Mutating a minibinder against the CRISPR-associated protein Cmr5

The binder covered a mostly helical surface of its target, where alanine, valine and aromatic side chains lay among lysines and acidic residues. The target was Cmr5, a CRISPR type III-B/RAMP module-associated protein from Bacillota, and the binder was a helical miniprotein of 66 residues. All structures and binding effects described here were predicted by computation, and none was measured in a laboratory.

Target sequence: MANLNIDSFVNLLGFNINKGCNNDEKRGFIDKALGVLVNDGVYAYYVFCKAKSKDNNKKSEETEKNDSSIEKIFIEYVVNEINNTKDLKEYFKNELKENNGKINYELFFRNLSKDLHKLLFFRDILERALIYARYHAKAAKKGGSNG

Starting binder sequence: MPETYREAIAALKELEPEEAIDAFVDIVLPLMESQEEKQAIVDIFRETAPPEFAEAVDELEKMVNQ

Predicted structure:
């Protein structure tokens, strides 16, 4: 991959996942999502994150910031960044199906499960990004509040 | 059997029972095509959920058999 710097891409993902986690609940969720990914797999990660995002929205729907939902941070942002990165978009083109100009995120994760090489590559990217996000979340907690 | 269903079940087990039933109905069930697989998940809920959720599991079973 002559034009792609995976380490830089992973670091950008991790930085921005942490930046999206604007409260202690979301910062604590990084570890939970990483645990599901490592122990249960990539599709399990999708289901878990989506379930937790739906529950938060229903219980906190009147209170807060839709831009920082768990689904947006842990699912949509990750896939969108792949789609916005030329070499990754090309590599995952068959998994990045669109409906009416919008990515079908469930289908992306389902299609990954059908191709072991792409699944393992995506899992490595996501796992490393979550580790970076966790590191930044701990540093931000010590250096200043997310307030 | 798709590995995706096994992973979905694993994810649901990380949730509180009420959350897991809601997530199954709203997220997992619409993606399933096989009635046998739907019933298998209902059976898992019946086996693993605390007894106070028995009515919720009964309603879930009625839903998947419609």
């Amino acid at each position: 991959m002559a034009n792609l710097n995976i380490d830089s891409f992973v670091n950008l993902l991790g930085f921005n996942i942490n930046k999206g986690c604007n409260n202690d609940e979301k910062r604590g969720f990084i570890d939970k999502a990483l645990g599901v990914l490592v122990n249960d797999g990539v599709y399990a990660y999708y289901v878990f994150c989506k379930a937790k995002s739906k529950d938060n929205n229903k219980k906190s729907e009147e209170t807060e910031k839709n831009d920082s939902s768990i689904e947006k941070i842990f699912i949509e942002y990750v896939v969108n960044e792949i789609n916005n990165t030329k070499d990754l978009k090309e590599y995952f083109k068959n998994e990045l199906k669109e409906n009416n100009g919008k990515i079908n995120y469930e289908l992306f994760f389902r299609n990954l499960s059908k191709d072991l090489h792409k699944l393992l590559f995506f899992r490595d990217i996501l796992e490393r990004a979550l580790i970076y996000a966790r590191y930044h979340a701990k540093a931000a907690k010590k250096g200043g509040s997310n307030g | 059997m798709p590995e995706t269903y096994r992973e979905a079940i694993a994810a649901l087990k990380e949730l509180e029972p009420e959350e897991a039933i809601d997530a199954f109905v709203d997220i997992v069930l619409p993606l399933m095509e096989s009635q046998e697989e739907k019933q298998a998940i209902v059976d898992i809920f019946r086996e693993t959920a605390p007894p106070e959720f028995a009515e919720a599991v009964d309603e879930l079973e009625k839903m998947v058999n419609q």

The binder's first helix lay against the target between D40 and F48, while its second helix reached target residues from K50 to D55, along with E106. Each step mutated the parent sequence, meaning the best design up to that point.

Step 1 made A11→T + D26→Q. Binder A11 had nestled against target A44, V47 and F48, and D26 had formed a salt bridge with target K54. The pair was predicted to impair binding and was dropped. No reliable bound structure emerged. A branched threonine may have crowded the alanine's site, or the loss of aspartate's charge may have mattered.

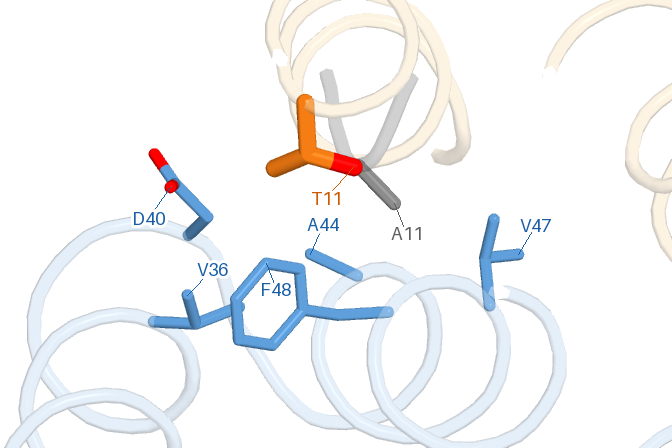
Binder A11→T beside target V36, D40, A44, V47 and F48, with the old side chain gray, the new one orange and target residues blue. The close-ups each come from a single predicted structure, whose polar contacts are dashed; some don't hold up in repeat predictions, and the text doesn't count them.

Step 2 combined E7→Q + E14→H. Binder E7 had hydrogen-bonded to the target backbone at V42, Y43 and A44, while E14 had touched target F48 near the like charge of D40. The change was computed to be strongly favorable and became the parent sequence. Q7 kept the backbone bonds and also touched target D40. H14 lay against target V36 and F48 and hydrogen-bonded to D40. Replacing repulsion with a hydrogen bond probably helped, although neither mutation was made alone.

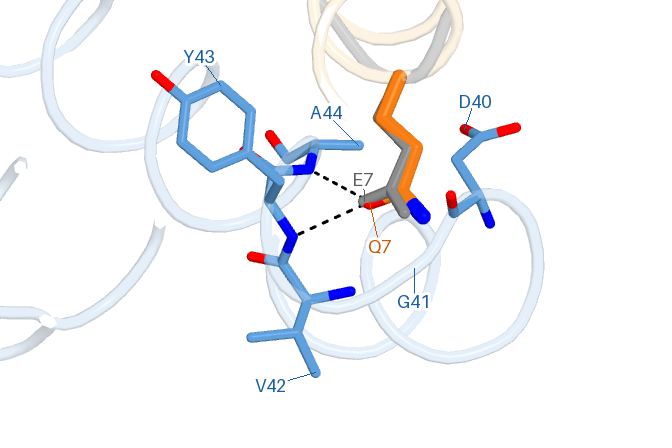
Binder E7→Q with target D40, G41, V42, Y43 and A44.

In step 3, S34→T + I44→L altered a loop and the third helix of the binder, at positions with no lasting target contact. Together they were predicted to improve binding, and both were carried forward. The new residues made no lasting contact either, so the interface did not explain the gain.

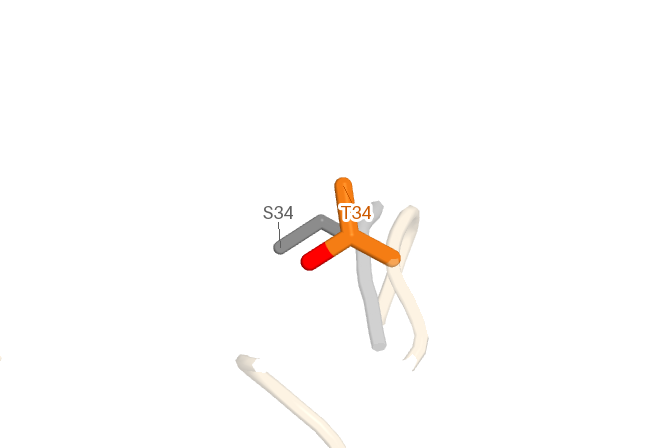
Binder S34→T, with no target residue near enough to draw.

Step 4, L15→I, changed a binder loop residue that had rested on target F48, A51 and K52. Predicted binding was essentially unchanged, and the parent sequence kept leucine. Isoleucine touched only F48, suggesting that a hydrophobic contact with this ring was the position's main contribution.

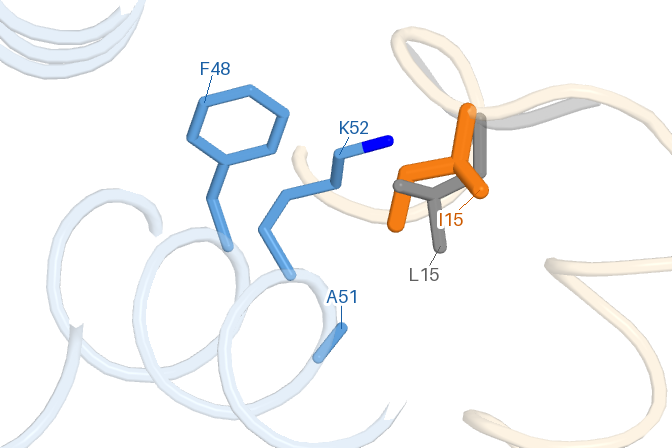
Binder L15→I near target F48, A51 and K52.

Step 5 introduced Q7→F + I27→W. Binder Q7 had bonded to the target backbone, and I27 had leaned on target K50 and A51. This combination was computed to be highly unfavorable. F7 touched only target D40, while W27 met target V47 and K50 and made a backbone hydrogen bond with Y43. Binder D26 lost its packing against target K54, and binder L31 shifted from target E106 to R110. Phenylalanine's inability to replace the glutamine's hydrogen bonds was a likely cause, though tryptophan's bulk may have contributed.

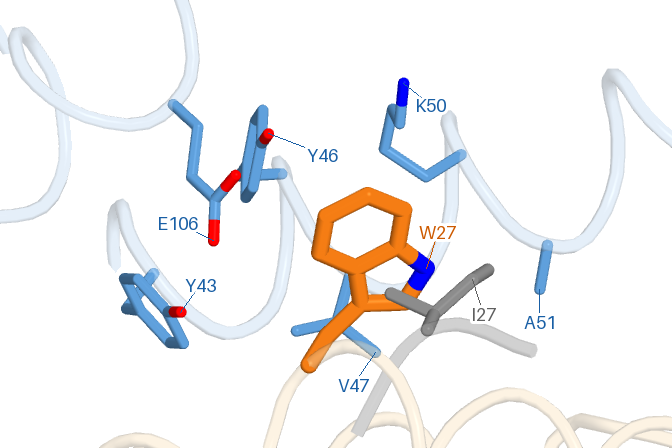
Binder I27→W among target Y43, Y46, V47, K50, A51 and E106.

Step 6 made L12→M + L31→M. Binder L12 had only grazed target V47, whereas L31 had contacted target Y43 and E106. The methionines were predicted to impair binding and were not kept. M12 had no stable target contact, and M31 retained only Y43. The more flexible side chains may have sat less securely against the target.

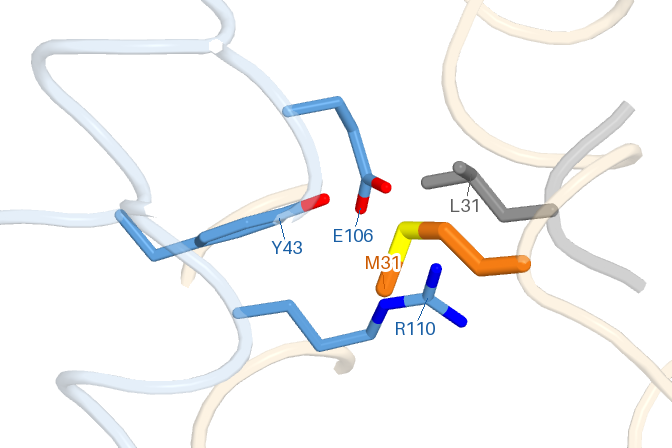
Binder L31→M with target Y43, E106 and R110.

In step 7, L15→D replaced the leucine lying on target F48, A51 and K52. The computed effect was very unfavorable. D15 formed a salt bridge with K52 but sat near the negative charge of target D55, and binder E19 lost its own bridge to K52. The design thus traded one ion pair for another while giving up the F48 contact that isoleucine had preserved, which probably accounted for the loss.

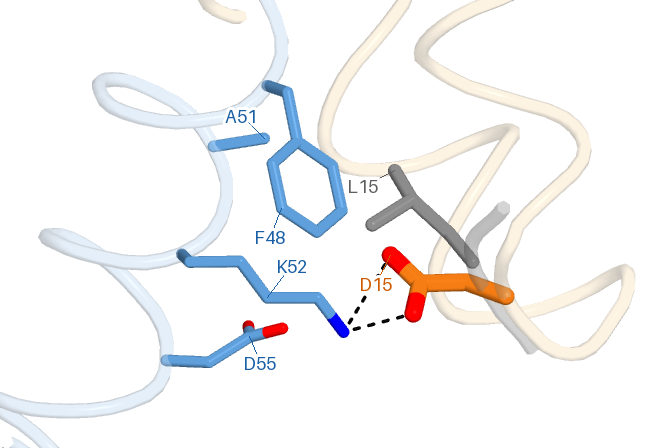
Binder L15→D beside target F48, A51, K52 and D55.

Step 8, Q7→N, shortened by one methylene the side chain that bonded to the backbone of target V42, Y43 and A44. This mutation alone was predicted to impair binding severely. Asparagine still touched Y43 and A44 but made none of those hydrogen bonds. Since both residues end in an amide, reach appeared to be decisive.

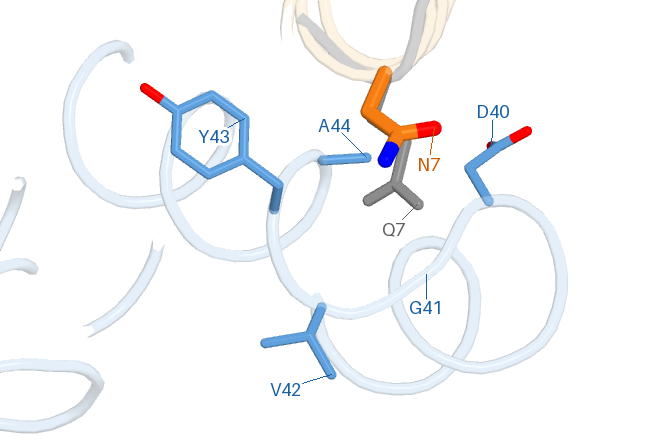
Binder Q7→N next to target residues D40 through A44.

Step 9 paired Q7→F + A8→T, changing the backbone-bonded glutamine and a neighbor that had brushed target Y43 and V47. A large impairment of binding was predicted. F7 only skimmed target D40, Y43 and A44, while T8 settled against V47. Binder I27, V28 and P30 gained contacts with target Y46, V47 and R110, respectively, but D26 and L31 lost their packing against target K54 and E106. The binder seemed to have shifted without making up for the missing hydrogen bonds.

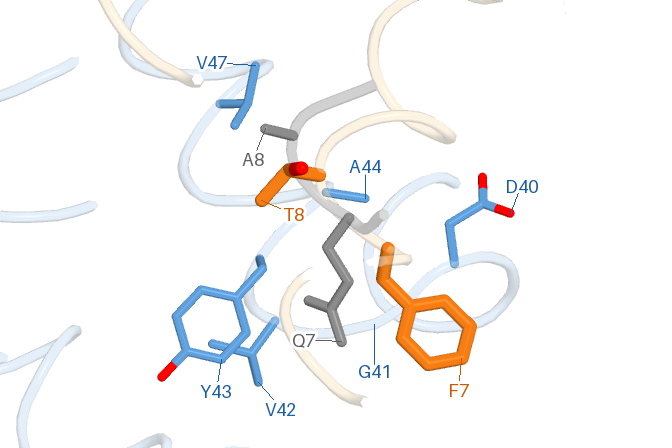
Binder Q7→F + A8→T with target D40 through A44 and V47.

Step 10 made T4→S + T34→S. Binder T4 had rested against target Y43, while T34 had no persistent partner on the target. The serines were computed to be unfavorable, so both threonines stayed. S4 still touched Y43 and S34 made no lasting contact, leaving no clear explanation. Undoing part of step 3 may have contributed.

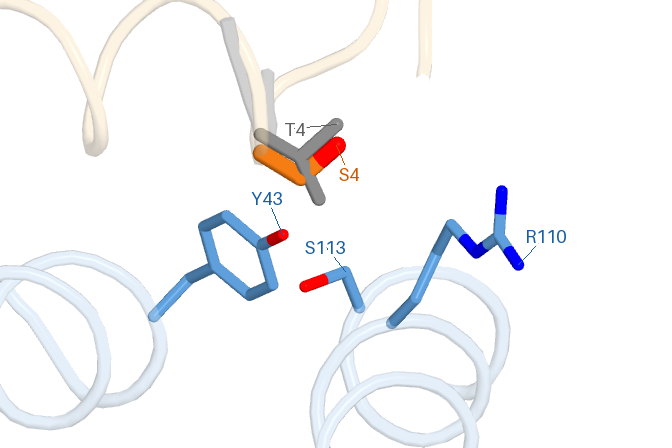
Binder T4→S near target Y43, R110 and S113.

In step 11, A11→W put tryptophan where alanine had met target A44, V47 and F48. It was predicted to impair binding greatly, and the binder could not be placed on the target with confidence. The site probably had room for little more than a methyl group, a reading also consistent with step 1.

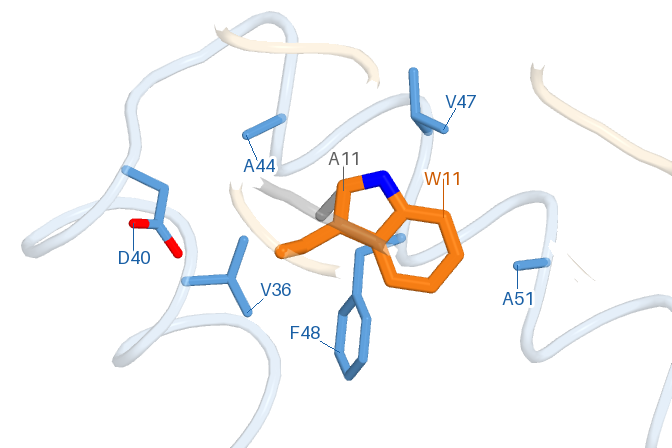
Binder A11→W among target V36, D40, A44, V47, F48 and A51.

Step 12 combined L12→I + E19→K. Binder L12 had lightly touched target V47, and E19 had paired with target K52 while lying near D55. The outcome was computed to be unfavorable. I12 still grazed V47, and K19 formed a salt bridge with D55 instead. Target K52 may have been the more useful partner, but the effect of I12 could not be separated.

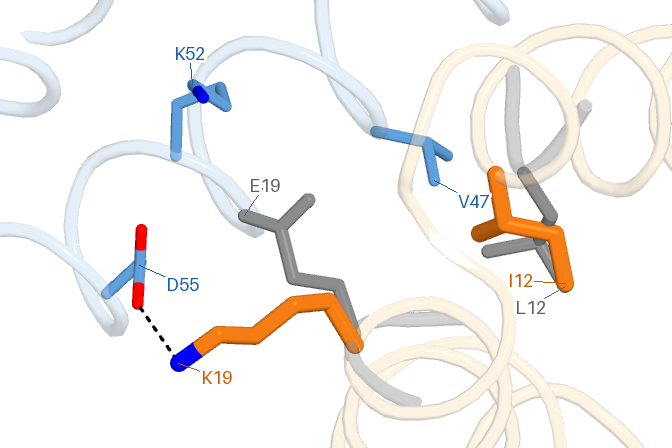
Binder L12→I + E19→K with target V47, K52 and D55.

Step 13, L31→N, replaced a leucine that had lain against target Y43 and E106. The mutation was predicted to improve binding and entered the parent sequence. Asparagine gave up Y43 but stayed against E106 and hydrogen-bonded to it. An amide can donate a hydrogen bond to a carboxylate, which likely suited this spot better than either leucine or methionine.

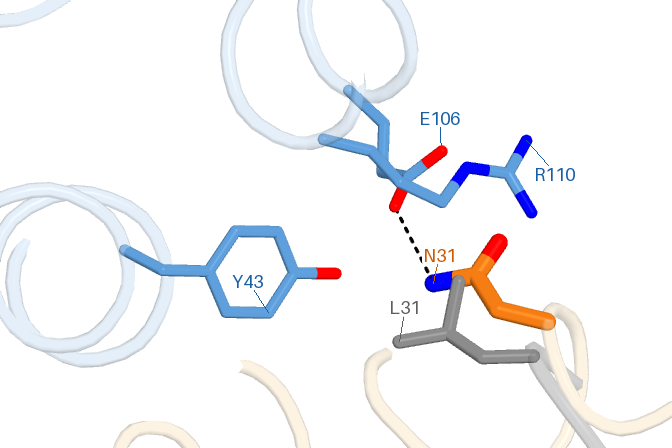
Binder L31→N beside target Y43, E106 and R110.

Step 14 introduced E19→A + A23→R. Binder E19 had held its salt bridge to target K52, and A23 had just reached target A51. The pair was computed to be strongly unfavorable. A19 lost contact with the target, whereas R23 lay on target A51 and K54, bonded to the A51 backbone and paired with D55. Binder L12 also settled onto target V47. These additions apparently failed to offset the lost bridge, the cost of accommodating arginine, or both.

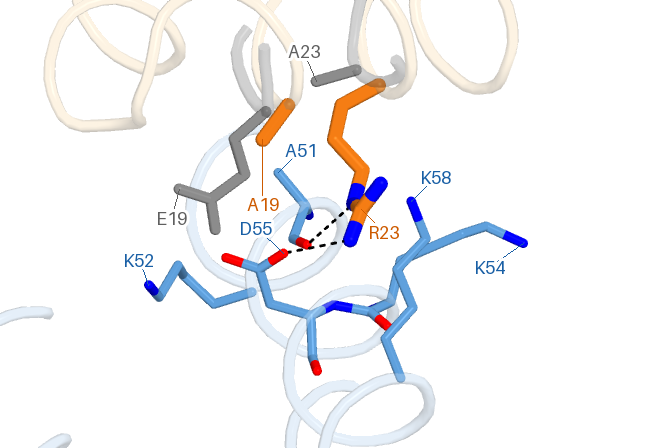
Binder E19→A + A23→R near target A51, K52, K54, D55 and K58.

In step 15, A23→L alone replaced the alanine that had grazed target A51. It was predicted to impair binding sharply. L23 pressed against target A51 and K54, and binder N31 gained a backbone hydrogen bond with target R110. The contacts did not explain the decline, although together with step 14 it suggested that a large residue here disturbed the seating of the second helix.

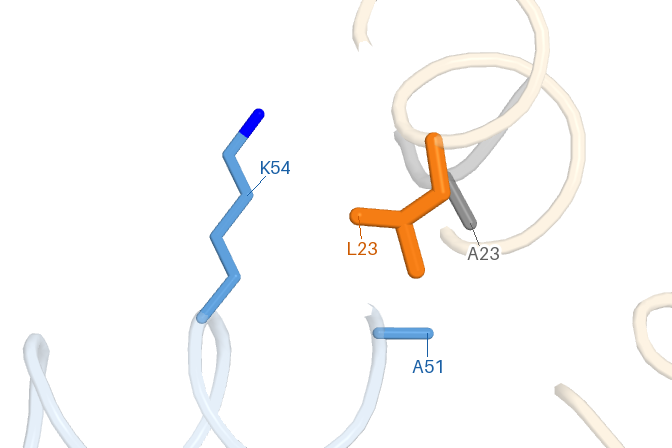
Binder A23→L with target A51 and K54.

Step 16 made Q7→F + E19→L, replacing the glutamine bonded to the target backbone and the glutamate paired with target K52. These mutations were computed to be highly unfavorable, and no dependable binding arrangement was found. Neither nonpolar side chain could supply the original polar interaction, which probably left both helices less well anchored.

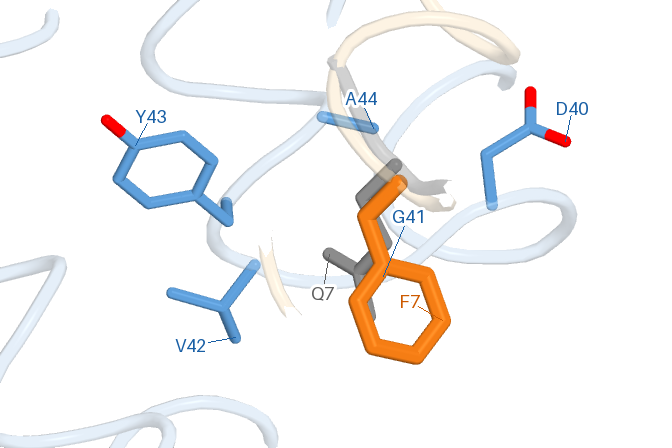
Binder Q7→F beside target residues D40 through A44.

Step 17 joined Q7→I + H14→N. Binder Q7 had bonded to the backbone of target V42 through A44, and H14 had engaged target V36, D40 and F48. The pair was predicted to impair binding severely, and the binder's placement was uncertain. Isoleucine's lack of side-chain hydrogen bonding was a plausible cause, and the smaller asparagine may also have covered less of the target.

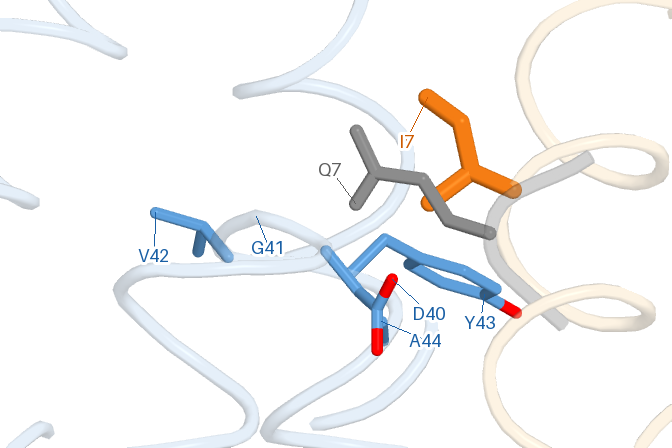
Binder Q7→I with target residues D40 through A44.

Step 18, H14→R, exchanged the histidine that touched target V36 and F48 and hydrogen-bonded to D40. The mutation was computed to be roughly neutral, so histidine remained. Arginine kept both nonpolar contacts and formed a salt bridge with D40, suggesting that either side chain could fill the same role.

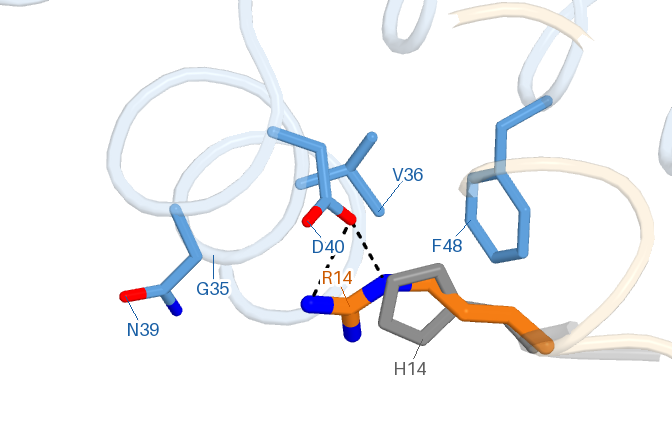
Binder H14→R near target G35, V36, N39, D40 and F48.

The best design was the one from step 13, carrying E7→Q + E14→H + L31→N + S34→T + I44→L. It was predicted to bind far better than the starting design, and its interface was modelled with confidence.

Final binder sequence: MPETYRQAIAALKHLEPEEAIDAFVDIVLPNMETQEEKQAIVDLFRETAPPEFAEAVDELEKMVNQ

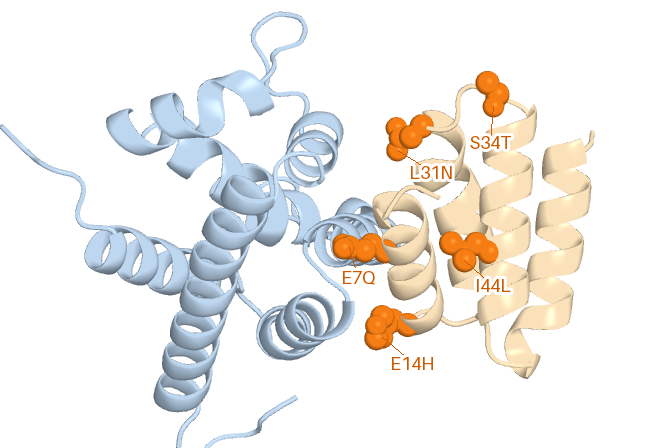
The whole final complex, with the target pale blue, the binder pale orange and side chains that differ from the start as orange spheres.

On the binder's first helix, the predictions favored a glutamine at position 7, long enough to hydrogen-bond to the backbone of target V42, Y43 and A44. They also favored a small alanine at 11 against target A44, V47 and F48, and histidine or arginine at 14 to cover target V36 and F48 while complementing D40. Binder T4 and A10 added contacts with target Y43 and D40, respectively, and leucine or isoleucine at loop position 15 covered target F48.

Along the second helix, the preferred design had glutamate at 19 and aspartate at 26 paired with target K52 and K54, and isoleucine at 27 against target K50 and A51, although none of these positions was mutated alone. A small residue at 23 and an asparagine at 31, bonded to target E106, were also favored. The predictions argued against shorter or nonpolar side chains at binder position 7, bulk at 11 or 23, and a negative charge at 15, even where a substitution brought new contacts.